The target was 2-amino-4-hydroxy-6-hydroxymethyldihydropteridine pyrophosphokinase, a folate biosynthesis enzyme from Bacteroidales.

Target sequence: MKYYLNIGTNLGDRHSNLMRAIALLSAGTGGCQVSSIVQSRAWGFDSPHDFLNVGVALTTSKTARQVLDWIHGIEAQLGSPCHRDAAGHYIDRLVDIDIVYIEQDTATHGRHSRWQQVTIDEPGLTVPHPHLMERPFFLTPLRQLRPATFES

Starting minibinder: SPDKYKKEFLKDLIKFMLDKKLPKKVFKGLLKVLEIFLNSLDPNDPEQKKLIKIAKKRIKEFKKKLKKMKQ

Folding the sequences together gives this model.
Amino acid sequence: MKYYLNIGTNLGDRHSNLMRAIALLSAGTGGCQVSSIVQSRAWGFDSPHDFLNVGVALTTSKTARQVLDWIHGIEAQLGSPCHRDAAGHYIDRLVDIDIVYIEQDTATHGRHSRWQQVTIDEPGLTVPHPHLMERPFFLTPLRQLRPATFES
Amino acid sequence: SPDKYKKEFLKDLIKFMLDKKLPKKVFKGLLKVLEIFLNSLDPNDPEQKKLIKIAKKRIKEFKKKLKKMKQ
Repeated sequence: MKYYLNIGTNLGDRHSNLMRAIALLSAGTGGCQVSSIVQSRAWGFDSPHDFLNVGVALTTSKTARQVLDWIHGIEAQLGSPCHRDAAGHYIDRLVDIDIVYIEQDTATHGRHSRWQQVTIDEPGLTVPHPHLMERPFFLTPLRQLRPATFES
Repeated sequence: SPDKYKKEFLKDLIKFMLDKKLPKKVFKGLLKVLEIFLNSLDPNDPEQKKLIKIAKKRIKEFKKKLKKMKQ
């Protein structure tokens, strides 16, 4: 399947965080396409640091649940493996990686590509991302990556 | 503009690969991104043609560096 991910960061060396996440996604799949970096204010908060977001498109035979586990492993590897400190309080991650959109080629018997949008609605796994259409930092990178089935 | 974003991305990626001490896996992953980025550029666009020249030169240099980065 073709996965469209989004990497967000608002802490530390934000460009380094994005590049390291991109590198790990690329290394795990033999390469990926990357959108422009989008800068936005922190969602719903006054933050001392604006968010940087970037879209990533990649192809893998992994299921959506396997991709979710994989990206959670990347988030942990890059820093702050847990959303909670020792006192049980949430702590920020250096990166957040979201599955934004999925499409698959169903042309198993022909030479023509037959791209279809993939819809998932499971506990902790909703695709397309439930806030895709309301969040420009998801939508702008996705449009730049030009999924075959998105807004076509 | 699309050309401005492409120039800034290429500049940032190259700088990151030059300035940071990166594990081989990370460096290899970014080299693949740079190769895919090169293939996305339009050789008929004069501004993108300049980026193609820069990317091709850096890919050649980084491939040599990657070969020397053993285990």

The site ran along a target helix, from His15 to Ala27, and the following loop, from Thr29 to Ser36. Two binder helices lay against it. All structures and binding outcomes here were computed, and none was measured.

## Candidate 1

The mutations were Tyr5 to Phe, Leu30 to Gln and Lys32 to Val. The original residues packed on target Ser35/Ser36, Ala23 and Gly30/Gly31, respectively. Predicted binding decreased sharply. No reliable pose emerged; placing polar glutamine against Ala23 may have been costly.

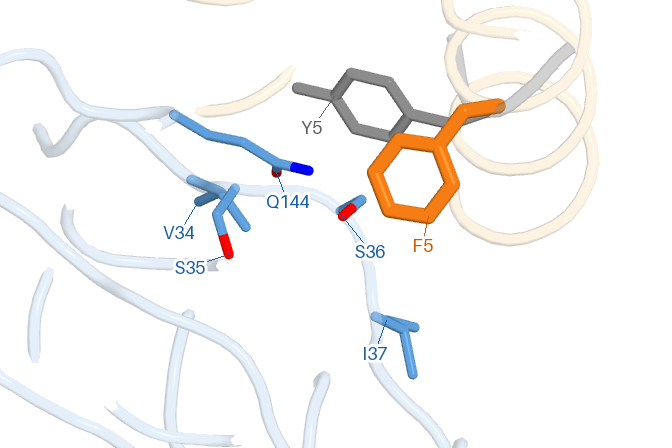
Tyr5 to Phe overlaid on the earlier pose near target Ser35 and Ser36, with old side chains gray, new ones orange and target residues blue. These views use one predicted model apiece and draw its polar contacts as dashes; a bond that most other predictions lack is treated as absent in the text.

## Candidate 2

Leu13 to Ala changed a residue grazing target Met19, and Phe16 to Gln one lying across target Ser16, Met19 and Arg20. This binder was predicted to bind far more loosely. Its placement was uncertain, plausibly because both mutations removed hydrophobic cover from Met19.

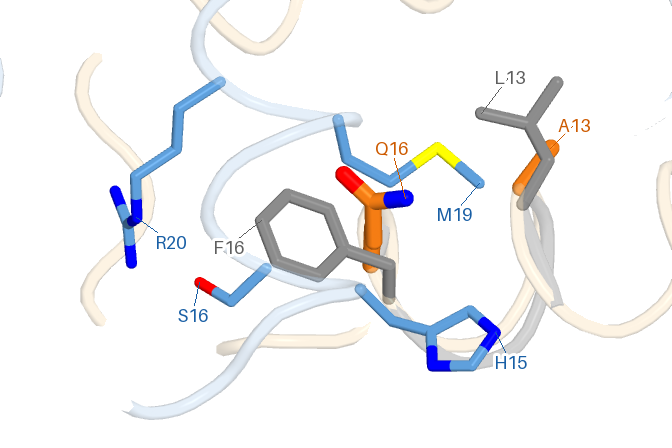
Phe16 to Gln and Leu13 to Ala overlaid on the earlier pose near target Ser16, Met19 and Arg20.

## Candidate 3

Leu30 to Phe, Lys32 to His and Val33 to Leu replaced residues touching target Ala23, Gly30/Gly31 and Ile22, respectively. The modelled binder bound much less readily. It found no convincing pose, perhaps because the larger hydrophobic residues crowded the target helix.

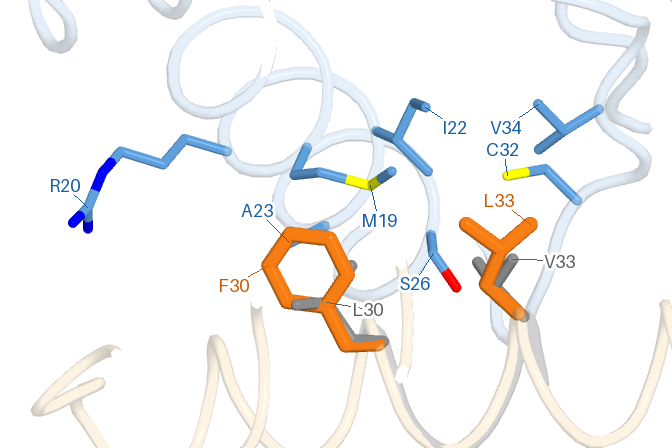
Val33 to Leu and Leu30 to Phe overlaid on the earlier pose near target Ile22 and Ala23.

## Candidate 4

Next came Leu13 to Met, Lys25 to Tyr and Lys32 to Thr. The leucine grazed target Met19, while the lysines rested on target Ala27 and Gly30/Gly31. Predicted binding got worse. Met13 packed on target Met19 and Tyr25 on target Leu24, but Thr32 barely reached the glycines and Phe16 lost target Arg20. Those losses may have outweighed the gains.

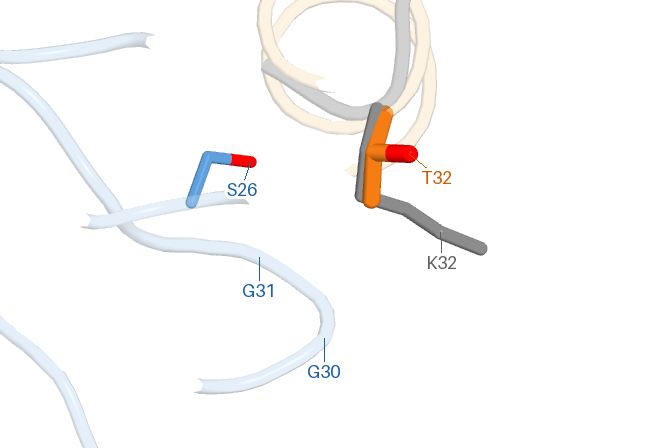
Lys32 to Thr beside target Ser26, Gly30 and Gly31.

## Candidate 5

Phe16 to Asp altered the ring over target Met19, and Lys20 to Pro altered the salt-bridge partner of target Asp13. What followed was severe impairment of predicted binding. No pose was dependable. Losing hydrophobic packing and a charge pair together was a likely cause.

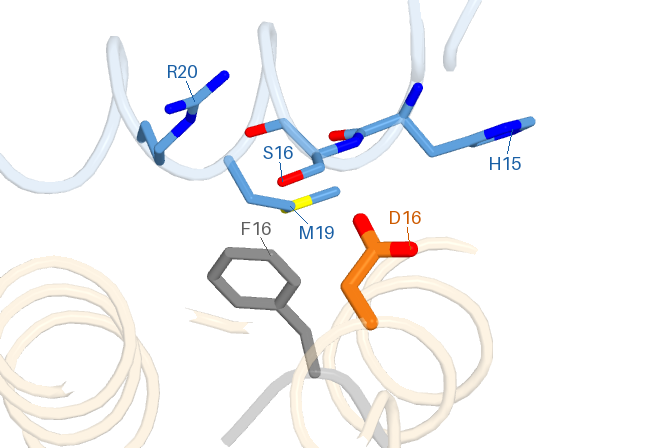
Phe16 to Asp with target His15, Ser16, Met19 and Arg20.

## Candidate 6

This candidate combined Asp12 to Asn, Leu30 to Met and Ile36 to Trp. Asp12 brushed target His15 and Met19, Leu30 met target Ala23, and Ile36 covered target Gly31 through Gln33. Computed engagement waned dramatically. Asn12 packed on target His15, Met30 spread onto target Met19 and Ile22, and Trp36 shifted to target Gln33 and Val34. The added bulk may have spoiled the fit despite these contacts.

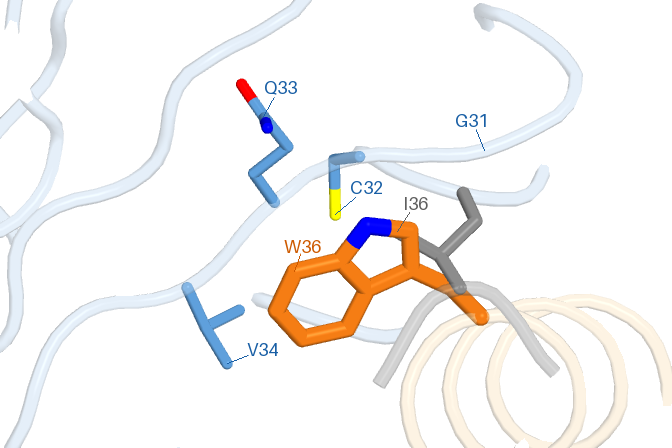
Ile36 to Trp beside target Gly31 through Val34.

## Candidate 7

Lys32 to Ser, Val33 to His and Ile36 to Val changed residues contacting target Gly30/Gly31, Ile22 and Gly31 through Gln33, respectively. Predicted binding showed a large decrease. The binder could not be placed confidently; a bigger, polar histidine probably suited the Ile22 surface poorly.

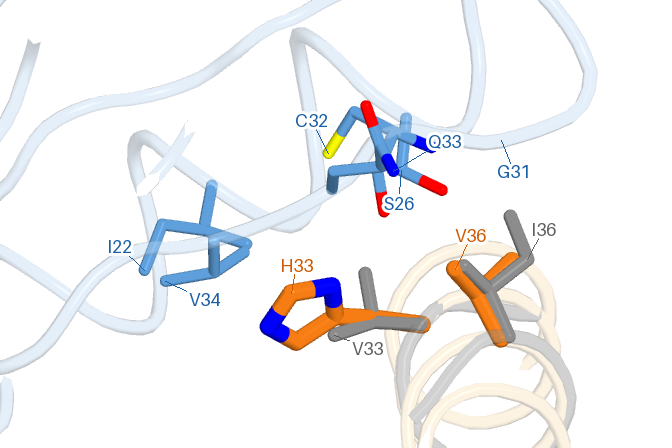
Val33 to His and Ile36 to Val overlaid on the earlier pose near target Ile22 and Cys32.

## Candidate 8

Asp3 to Thr and Ser40 to Asn, at positions without steady target contact, accompanied Ile36 to Val, over target Gly31 through Gln33. This binder was predicted to bind more tightly and became the working design, carrying all three forward. Thr3 stayed clear, Val36 kept the loop contacts, Asn40 grazed target Gln33, and Lys25 gained target Leu24. The smaller valine may have let the helix settle, though no mutation was tested alone.

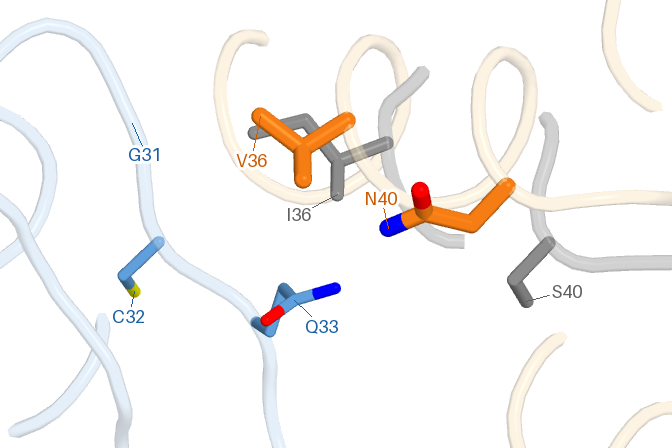
Ile36 to Val and Ser40 to Asn beside target Gly31, Cys32 and Gln33.

## Candidate 9

Asp12 to Ser and Val33 to Ala shortened two light contacts, the first with target His15 and Met19, the second with target Ile22, Ser26, Cys32 and Val34. The binder was expected to bind far less readily. Ser12 still grazed its partners, Ala33 made a backbone hydrogen bond with target Ser26, Phe9 gained packing, and Lys25 lost target Leu24. Valine may have been a necessary spacer.

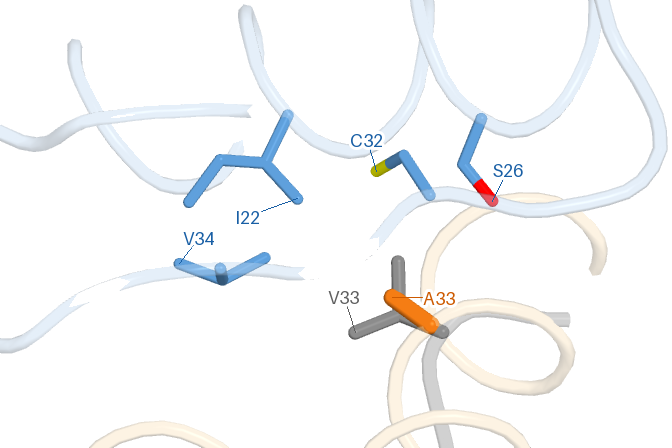
Val33 to Ala among target Ile22, Ser26, Cys32 and Val34.

## Candidate 10

Tyr5 to Arg came with Val26 to Met. The tyrosine packed on target Ser35 and Ser36 and hydrogen-bonded to the backbone there; the valine touched target Ala23. Predicted binding got better, and both mutations entered the working design. Arg5 only skimmed target Ser36 and Gln144, but Met26 spanned target Arg20, Ala23 and Leu24, and Asp12 gained a hydrogen bond to target His15. Methionine's flexible, hydrophobic reach was a plausible contributor.

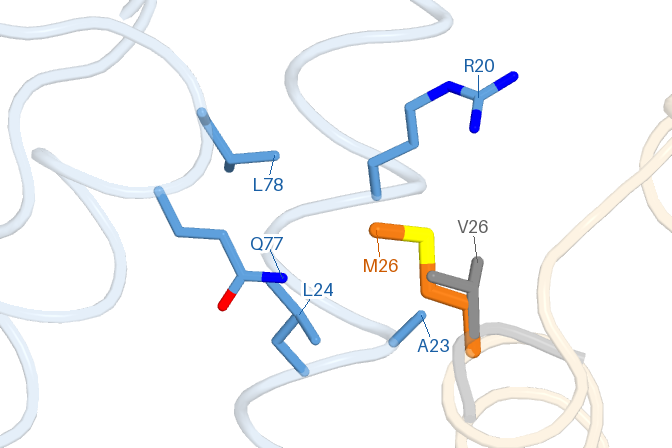
Val26 to Met beside target Arg20, Ala23 and Leu24.

## Candidate 11

The mutations were Asp12 to Glu, Lys32 to Asp and Val36 to Ala. Asp12 hydrogen-bonded to target His15, Lys32 to the target Thr29 backbone, and Val36 packed along the target loop. There was essentially no net effect on predicted binding, and the working design stood. Glu12 packed on target Met19, Asp32 met target Gly30, and Ala36 grazed target Cys32. New packing by Arg5, Leu13 and Phe16 may have offset the lost hydrogen bonds.

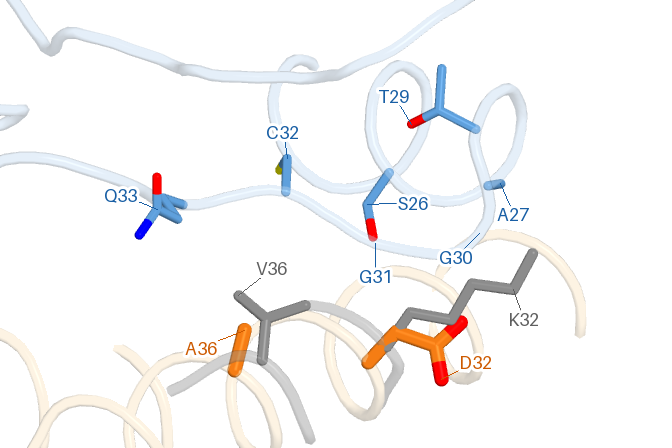
Lys32 to Asp and Val36 to Ala along target Thr29 through Gln33.

## Candidate 12

Lys25 to Ile, Leu30 to Phe and Lys32 to Arg replaced residues contacting target Leu24/Ala27, Ala23 and Thr29/Gly31, respectively. Modelled engagement fell steeply. Phe30 added target Met19, but Ile25 and Arg32 made only glancing contacts, and Val36 lost target Gln33. The ring may have wedged the surfaces apart.

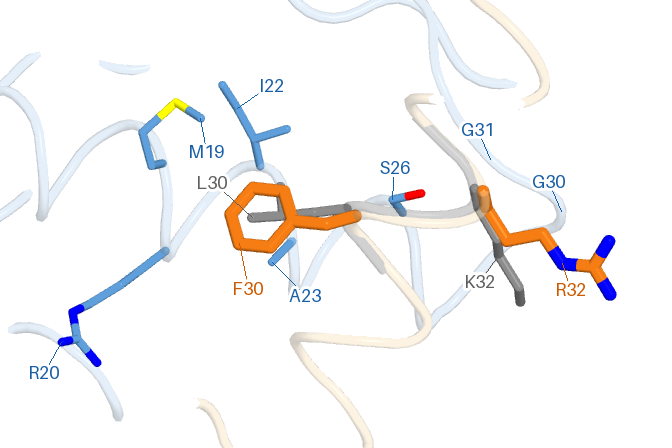
Lys32 to Arg and Leu30 to Phe near target Met19, Ala23 and Gly31.

## Candidate 13

Phe9 to Met and Val36 to Thr changed residues packed on target Val34 and Gly31 through Gln33, respectively. Predicted binding showed little change, so neither was kept. Met9 lay along target Val34 through Ser36, and Thr36 held target Cys32 and Gln33. Methionine's hydrophobicity and threonine's valine-like shape probably preserved the fit.

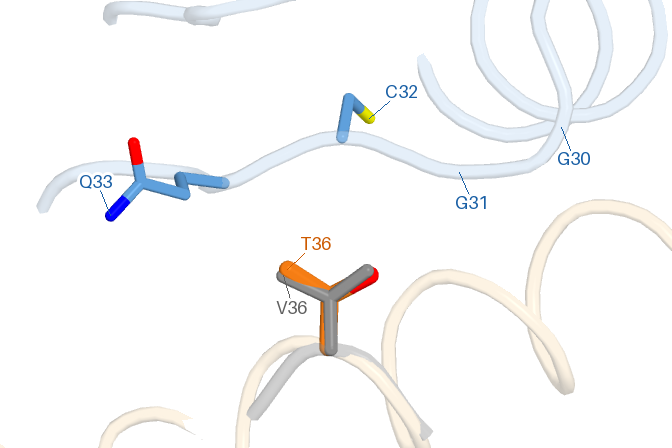
Val36 to Thr beside target Gly30 through Gln33.

## Candidate 14

Pro23 to Trp and Asn40 to Gln replaced residues that brushed target Arg20 and Gln33, respectively. This binder was predicted to bind much like the working design, which was retained. Trp23 reached target Gln77 and Gln40 packed on target Gln33, but these peripheral contacts apparently added little.

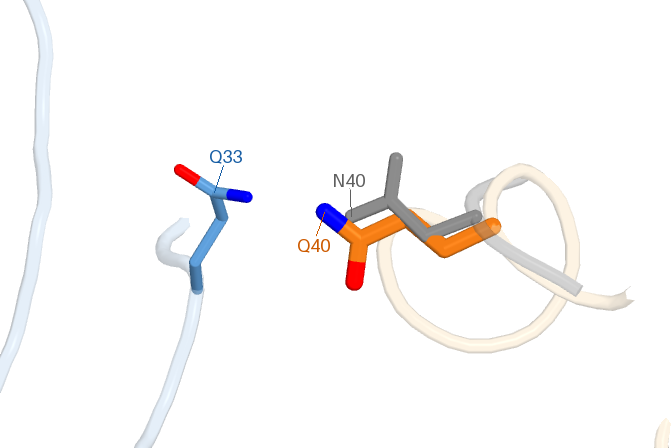
Asn40 to Gln beside target Gln33.

## Candidate 15

Leu22 to Tyr, Gly29 to Ala and Val36 to Ala came together. Leu22 grazed target Arg20, Gly29 made a backbone hydrogen bond with target Ser26, and Val36 covered the target loop. The modelled binder bound far less readily. Tyr22 had no steady contact and Ala36 barely touched. Ala29 kept the bond and packed on target Ser26 and Ala27, while Lys25 lost its packing and Met26 lost target Arg20. The added methyl may have pushed the helices apart.

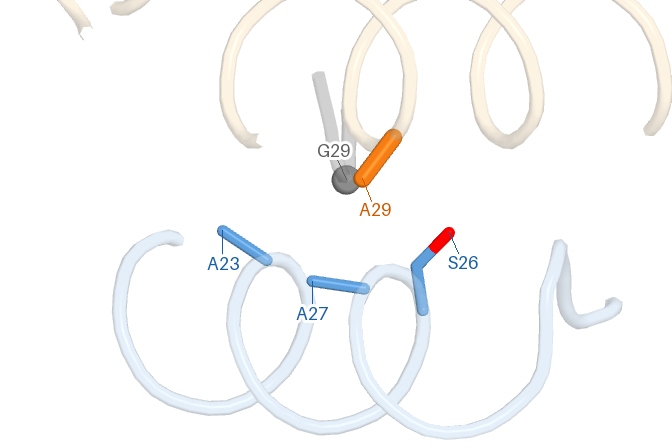
Gly29 to Ala beside target Ala23, Ser26 and Ala27.

## Candidate 16

Phe9 to His, Leu22 to Ser and Gly29 to Ala altered contacts with target Val34, Arg20 and Ser26, respectively. Predicted binding got much worse. No trustworthy pose resulted. Crowding at position 29 was again a suspect, as was polarity against Val34.

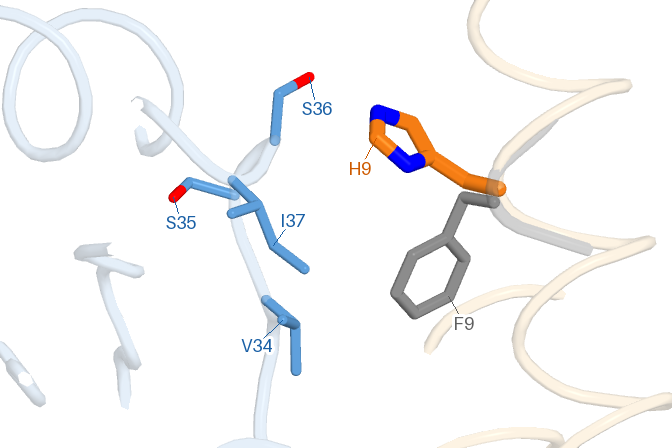
Phe9 to His overlaid on the earlier pose near target Val34 through Ile37.

## Candidate 17

Phe16 to Ile and Leu30 to Asn replaced residues packed on target Ser16/Met19 and Ala23, respectively. The result was a major impairment of predicted binding, with no credible pose. Isoleucine perhaps lacked the ring's reach, and asparagine was probably too polar.

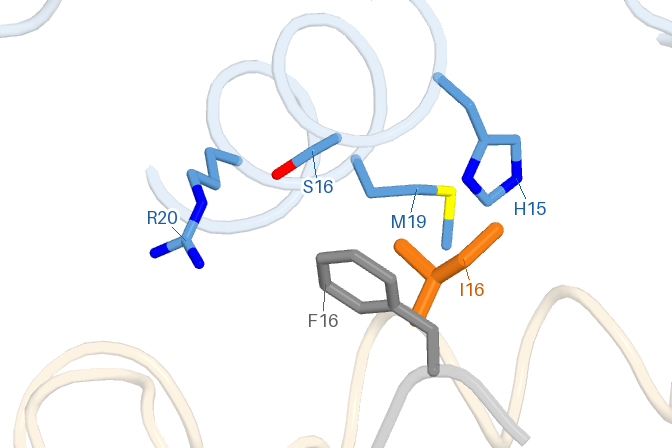
Phe16 to Ile overlaid on the earlier pose near target Ser16 and Met19.

## The resulting design

Candidate 10 was best overall, with a confidently modelled interface and far better predicted binding than the start. It carried Asp3 to Thr, Tyr5 to Arg, Val26 to Met, Ile36 to Val and Ser40 to Asn.

Final sequence: SPTKRKKEFLKDLIKFMLDKKLPKKMFKGLLKVLEVFLNNLDPNDPEQKKLIKIAKKRIKEFKKKLKKMKQ

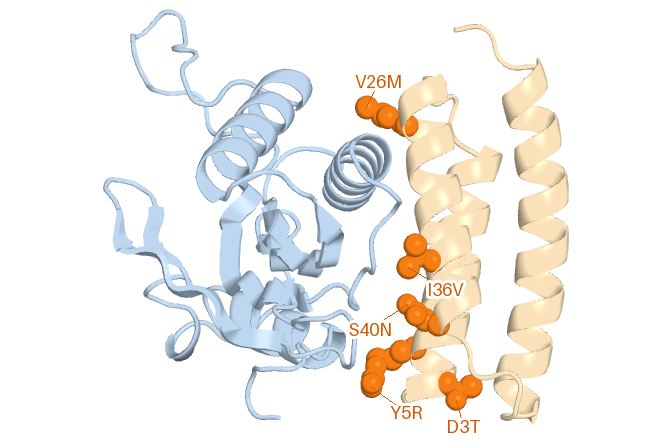
The final complex, with target pale blue, binder pale orange and mutated side chains as orange spheres.

Along the target helix, the predictions favored binder Phe16 over Met19, Leu30 against Ala23, and Met26 reaching from Arg20 to Leu24. They also favored binder Gly29 close to target Ser26 and Val33 near target Val34. Every candidate that changed position 16, 29, 30 or 33 fared much worse, although always with other mutations present. Binder Lys20 paired with target Asp13, and Lys25 rested on target Leu24 and Ala27.

The target loop suited a hydrophobic residue at binder position 9 and a compact one at 36. The hydrogen bonds from binder Asp12 and Lys32 seemed replaceable. Overall, the predictions favored a close hydrophobic fit, and argued against polar residues at 16 or 30, a size change at 33, and added bulk at 29, 30 or 36.